Designing a nanobody against a Maribellus cyclase

The binder covers a patch of the Maribellus cyclase where helices, beta strands and a loop come together. Hydrophobic side chains line this surface, with charged and polar groups around them. The structures and changes in binding described here are predictions, not measurements.

Target sequence: MIASFVKHKVDNFEAWKKVYEEFSKVRKEKGVIGASVLQEISDPETVIVVHEFDNLDVASRFFESEELKNAMKNAGVQGQPEIWIGNVKERTPF

Starting nanobody: QVQLVESGGGLVQPGRSLRLSCAASGYDISNAMVAWYRQAPGKQRELVASINSSGNTAYADSVKGRFTISRDNGKNTVYLQMNSLKPEDTAVYYCNVILEDYWGQGTQVTVSS

Computed backbone of the complex, before any changes:
């Protein structure tokens, strides 16, 4: 299992979040098996999105999908995102 | 105008090496995640390797231990060092800025005896 972390600025968090929520079915269809949305503490228009995938191939197809590109454009994403991808080696629920 | 130009492809024998370059112009890749993709005849395009702005890398299982992605932000360029090449690595190789619609035109890599 792998996780991606995507940090980007948005025009408006609430407007972005609405588009993100409307995209939920497409995320599931594209293989997202877990998701978290973080708002940066000191900047409400900076979002960190965490997605989980079974493997890197599933993740890469999500990143290259036209549906995602269109959703990001509609959501008011600004500039270049920062992206990290890693293997999920451990989760500790406490 | 944003342009990504791949180079360094060619015809090589199995077990040999090639180094691909992806030079960007009109776009500063310093903060970008850049990836190499490949597409073999009759197959879907697949991710080969990626590198983010912090140097975090990811590789497809088929190339781990053989390929190395690197970046030189001063030259606005990303590289793919391909070692121990196999016939299965035969494809057109593309670079792409992840989550952007910027693709190169590709460079052909052919691994054949």
């Amino acid at each position: 299992m792998i996780a991606s972390f995507v940090k980007h600025k948005v025009d408006n968090f609430e407007a972005w979040k609405k588009v993100y929520e409307e995209f939920s079915k497409v995320r599931k269809e594209k293989g997202v098996i877990g998701a978290s949305v973080l708002q940066e503490i000191s900047d409400p228009e900076t979002v960190i999105v965490v997605h989980e995938f079974d493997n890197l191939d599933v993740a890469s197809r999500f990143f290259e999908s036209e549906e995602l590109k269109n959703a990001m454009k509609n959501a008011g994403v600004q500039g270049q995102p920062e992206i990290w991808i890693g293997n999920v080696k451990e989760r500790t629920p406490f | 105008q944003v342009q990504l130009v791949e180079s360094g492809g060619g015809l090589v024998q199995p077990g040999r090496s090639l180094r691909l370059s992806c030079a960007a112009s009109g776009y500063d890749i310093s903060n970008a995640m850049v990836a190499w993709y490949r597409q073999a005849p009759g197959k879907q395009r697949e991710l080969v390797a990626s590198i983010n702005s912090s140097g975090n890398t990811a590789y497809a299982d088929s190339v781990k231990g053989r390929f190395t992605i690197s970046r030189d932000n001063g030259k606005n360029t990303v590289y793919l060092q391909m070692n121990s090449l196999k016939p299965e690595d035969t494809a057109v190789y593309y670079c792409n800025v992840i989550l952007e619609d910027y693709w190169g035109q590709g460079t052909q890599v052919t691994v054949s005896s």

Residues are numbered sequentially along each chain, rather than by an antibody convention. At the start, the binder's CDR3 loop sets I98 and L99 against a hydrophobic patch around target F63 and I83, and its framework lies along the helix running from target L56 to E64. CDR1 reaches the target's loop at Q80, while CDR2 meets the strand that follows. Each variant is made from the best design so far and compared with it.

1. The binder with N31G+I98V is predicted to outbind the starting design. In CDR1, N31 only grazes target Q80 and P81, whereas G31 hydrogen-bonds to Q80 through its backbone, as does neighbouring A32. In CDR3, the smaller V98 keeps the isoleucine's contacts with target F63 and I83. Glycine's flexibility may let CDR1 settle closer, but neither mutation is tested alone. Both are carried forward.

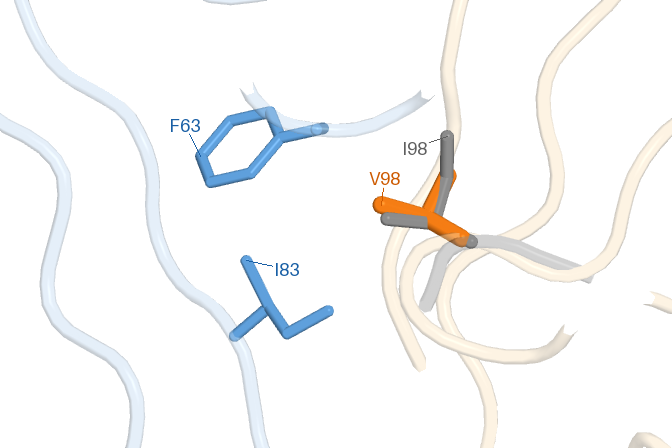
I98V beside target F63 and I83, with the old side chain gray, the new one orange and the target's residues blue. Dashes in these pictures mark polar contacts in a single prediction; the discussion ignores those that don't recur across predictions.

2. A32S is expected to leave binding about as it is. The CDR1 alanine rests against target Q80 and bonds to it through the backbone. Serine also hydrogen-bonds to Q80, but the bond from binder G31 disappears. This looks like an even trade, and A32 stays.

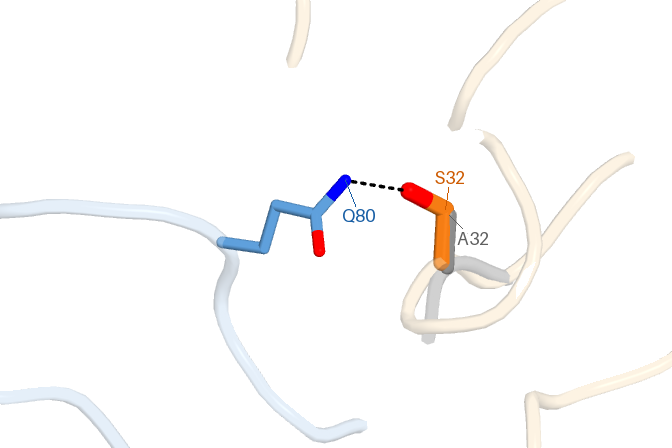
A32S beside target Q80.

3. Variant S54H is modelled as an improved binder. In CDR2, serine hardly reaches target W84, while histidine lies against it. A flat ring can cover more of a tryptophan than a short hydroxyl side chain can, which probably explains the gain. H54 joins the best design so far.

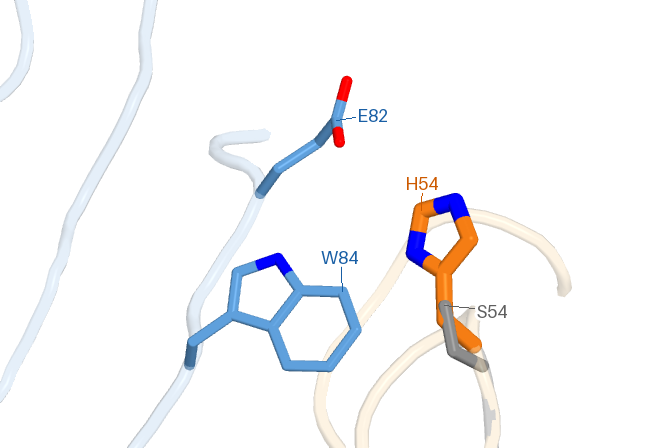
S54H with target E82 and W84.

4. The binder with V98M is predicted to roughly match the best design so far. Methionine touches the same target residues as valine, F63 and I83, while binder D101 loses its packing against target K69. The site seems to accept a longer, flexible hydrophobic chain without rewarding it. V98 is retained.

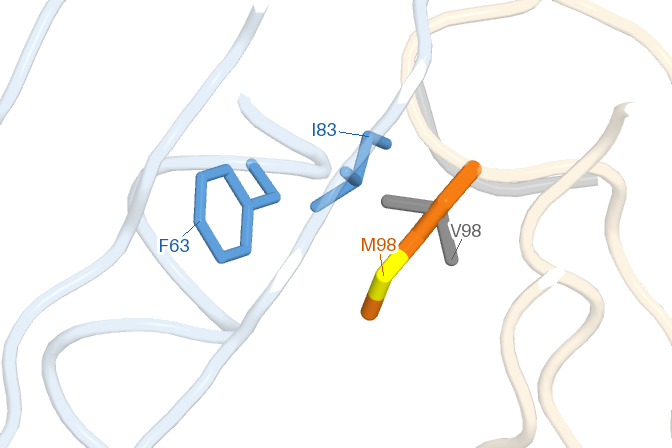
V98M with target F63 and I83.

5. S50R is expected to weaken binding greatly. The CDR2 serine has no stable contact with the target, and with arginine the complex cannot be placed reliably, so there are no new contacts to interpret. Plausibly, a long charged chain is hard to accommodate near the hydrophobic patch. S50 stays.

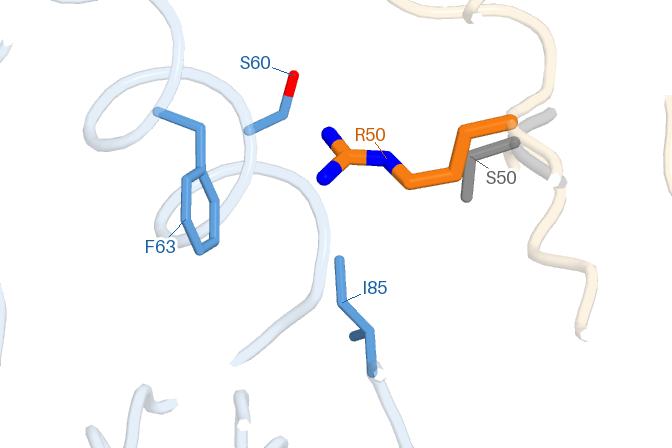
S50R with target S60, F63 and I85.

6. Variant I29W+S50K is modelled as a weaker binder. Neither original residue consistently touches the target. W29 in CDR1 just brushes target Q80, K50 lies against target I85, and framework Y37 gains contact with target E64. A charge beside a hydrophobic side chain may cost more than these contacts return, consistent with S50R, although the tryptophan could also contribute. Neither mutation is kept.

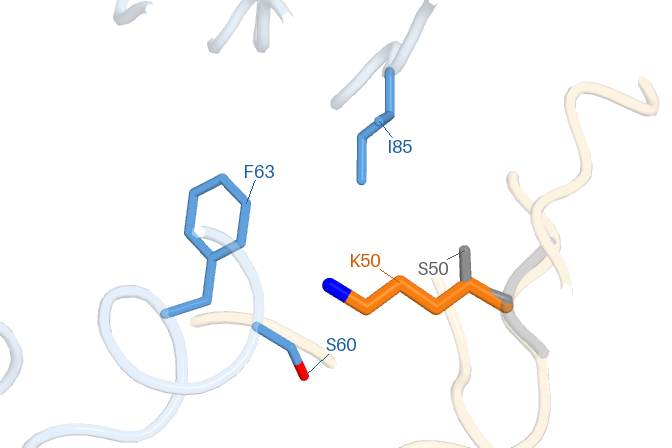
S50K with target S60, F63 and I85.

7. The binder with G31S+A32V+A58L is predicted to underperform the best design so far. In this comparison, G31 and S31 alike only skim target Q80 and P81. V32 sits more closely against Q80 than alanine does, and L58 in CDR2 extends the alanine's contact with target L56 to I85. However, binder D28 loses its backbone bond to Q80, and binder N56 leaves target W84. The added bulk may displace these neighbours, but no single mutation can be blamed. All are dropped.

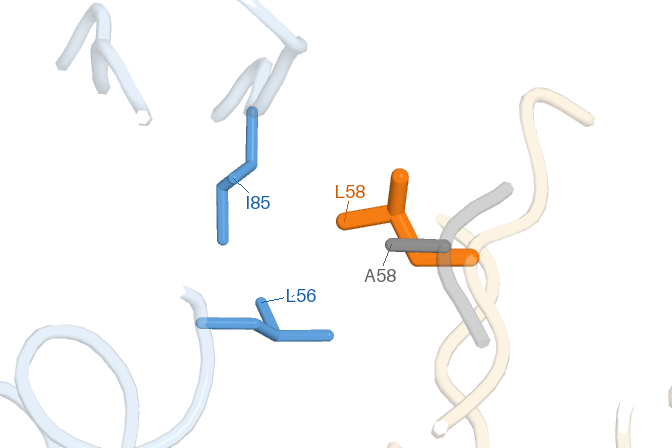
A58L with target L56 and I85.

8. H54Y is expected to weaken binding. Tyrosine preserves histidine's contact with target W84 and adds a hydrogen bond to target E82, but binder N56 no longer rests on W84. The larger ring may crowd its CDR2 neighbour, so a new hydrogen bond need not be a net gain. H54 stays.

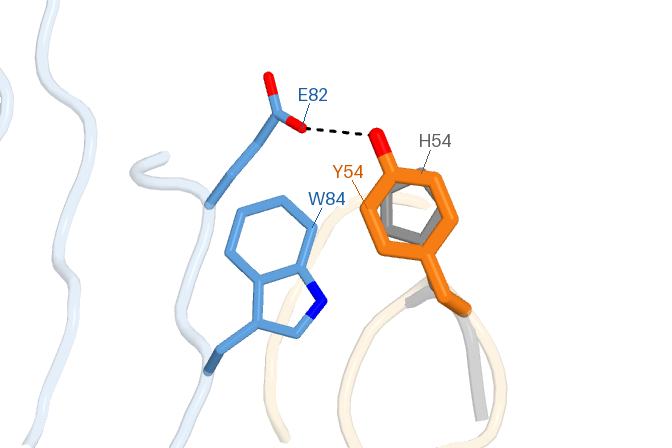
H54Y with target E82 and W84.

9. Variant D28T+H54S is modelled as a poorer binder. T28 in CDR1 keeps the aspartate's bond to target Q80, understandably, since it uses the backbone. S54 gives up most of the contact with target W84. Because this reverses the favorable S54H mutation, the missing ring is the likelier cause. The variant is set aside.

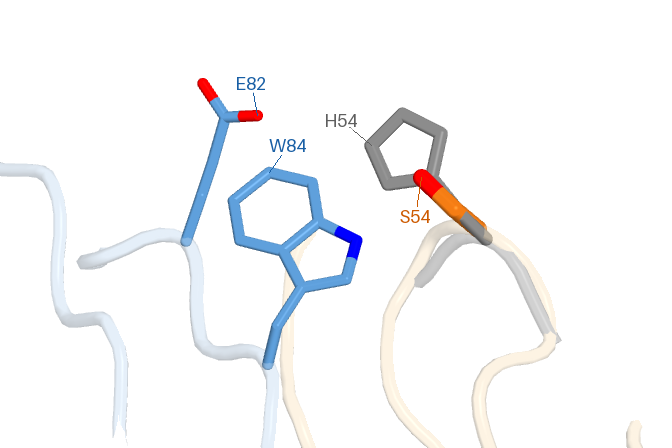
H54S with target E82 and W84.

10. The binder with E100Y is predicted to fall short of the best design so far. The CDR3 glutamate makes only glancing contact with target K69, G79 and P81. Tyrosine lies against target Q80 and P81 and hydrogen-bonds to the backbone of G79. These richer contacts do not explain the decline. E100 is retained.

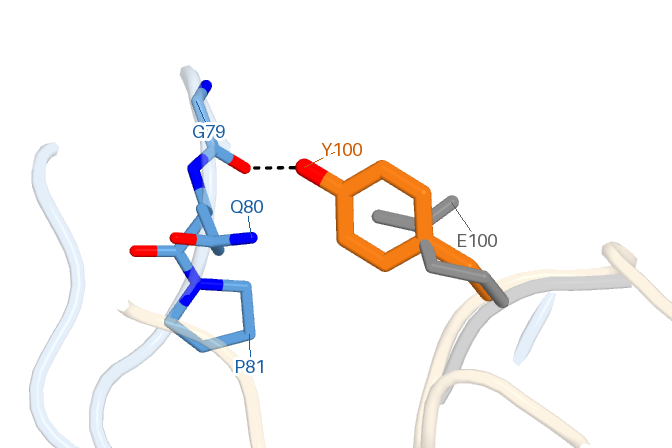
E100Y with target G79, Q80 and P81.

11. G31N+A32S+V98F is expected to reduce binding. N31, like the glycine, has little contact with target Q80, while S32 sits closer to it than alanine does. F98 keeps the valine's contacts and adds target P81 and a backbone bond to Q80. Binder Y37, H54 and A58 also gain contacts, but Y27 and D28 lose their bonds to Q80, and L99 comes away from target F63. The bulky phenylalanine may disturb the fit, though the mutations cannot be separated here. None is carried forward.

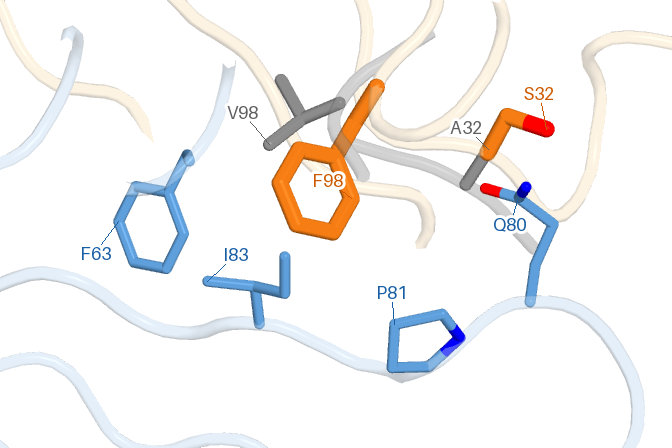
V98F and A32S with target F63, Q80, P81 and I83.

12. Variant N56Y is modelled as a compromised binder. The CDR2 asparagine rests against target W84, whereas tyrosine finds no lasting contact. Binder H54 gains a hydrogen bond to target E82, apparently too little to compensate. The space beside W84 seems better suited to a small side chain, and N56 stays.

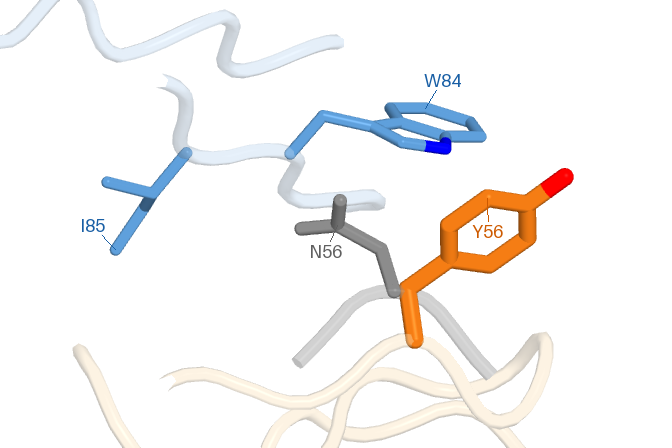
N56Y with target W84 and I85.

13. The binder with A32S+N56S+D101G is predicted to outbind the best design so far. S32 turns a faint contact with target Q80 into a hydrogen bond, and binder S56 preserves the contact with target W84. In CDR3, D101 forms a salt bridge with target K69 but also lies near the like-charged target E66; glycine removes both interactions. Elsewhere, binder Y37 bonds to the backbone of target S60, H54 bonds to target E82, and E100 settles against target Q80. Relief of repulsion may help, but the gain belongs to the combination, and A32S alone was about neutral earlier. All three are carried forward.

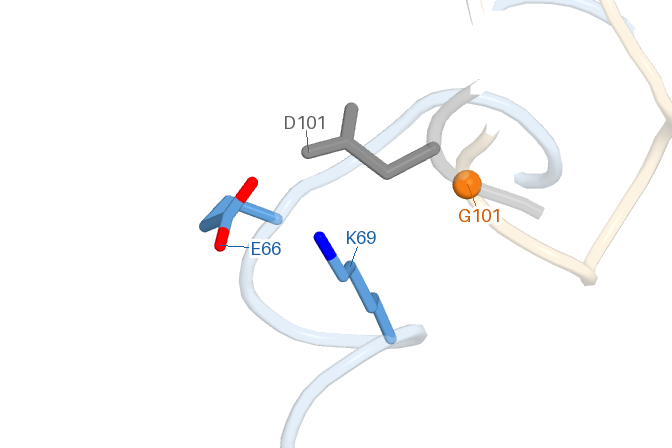
D101G with target E66 and K69.

14. M33K is expected to weaken binding severely. The CDR1 methionine lies against target I83 and I85, and with lysine no dependable bound arrangement emerges. The two side chains are similar in length, so the likely problem is burying a charge against these isoleucines. M33 stays.

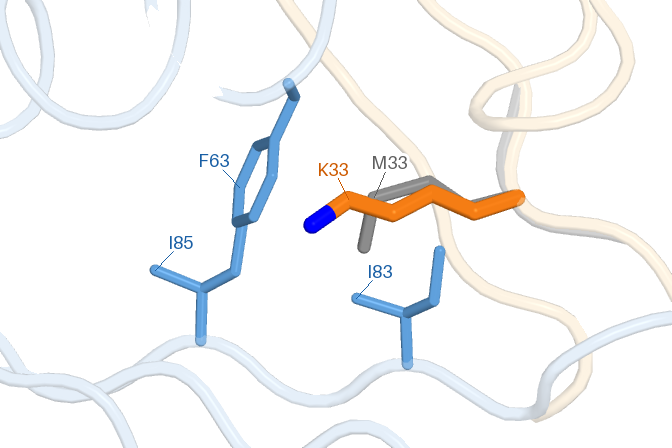
M33K with target F63, I83 and I85, the variant laid onto the earlier design's pose.

15. Variant N52S is modelled as a much weaker binder. The CDR2 asparagine hydrogen-bonds to the backbone of target I83. Serine makes no stable contact, and binder S56 also loses target W84. Serine is probably too short to make a bond that holds CDR2 against the strand. N52 is retained.

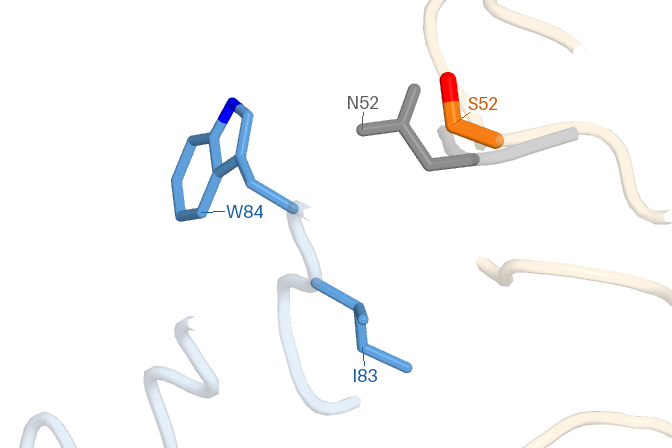
N52S with target I83 and W84.

16. The binder with H54Y+V98I is predicted to fall far below the best design so far. Y54 keeps histidine's bond to target E82 and contact with W84, and presses more closely on E82. I98 touches target F63 and I83, as valine does, but binder E100 loses target Q80 and P81. H54Y was already unfavorable alone, though the contacts do not clearly explain so large a drop. Neither mutation is kept.

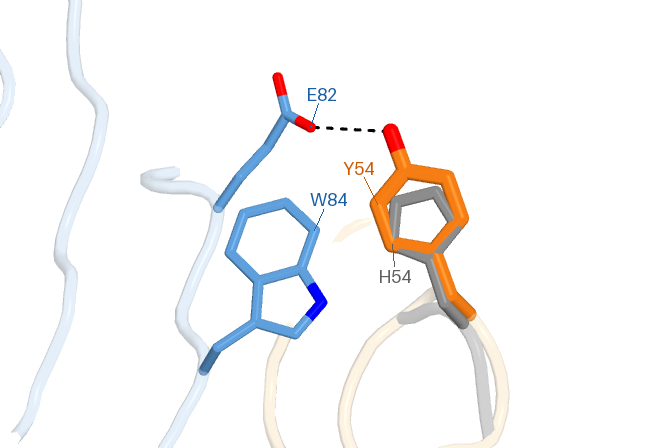
H54Y with target E82 and W84.

The overall best is variant 13, which differs from the start by N31G+A32S+S54H+N56S+I98V+D101G. It is predicted to bind far better than the starting nanobody, and its interface is modelled with confidence.

Final nanobody: QVQLVESGGGLVQPGRSLRLSCAASGYDISGSMVAWYRQAPGKQRELVASINSHGSTAYADSVKGRFTISRDNGKNTVYLQMNSLKPEDTAVYYCNVVLEGYWGQGTQVTVSS

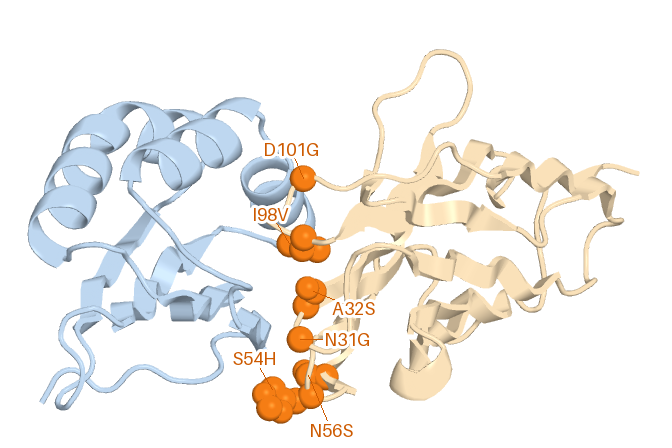
The whole final complex, with the target pale blue, the binder pale orange and the side chains that differ from the start as orange spheres.

For this target, the predictions favor hydrophobic side chains over F63, I83 and I85. Binder M33 covers the two isoleucines, and valine suffices at binder position 98, where methionine is also tolerated. Binder L99, never mutated here, reaches target V6, F63, L68, M72, P81 and I83.

Along the target's strand, the favored binder residues are asparagine at 52 to bond to the I83 backbone, histidine at 54 to meet E82 and W84, and a small polar residue at 56. Target Q80 takes hydrogen bonds from binder Y27, D28 and S32, with E100 alongside, while framework Y37, Q44, R45 and L47 cover the helix.

The predictions argue against long, positively charged side chains at binder positions 33 and 50, shortening N52, and tyrosine at 54, 56 or 100. Extra bulk deserves caution even when it adds contacts, especially if neighbouring residues lose theirs.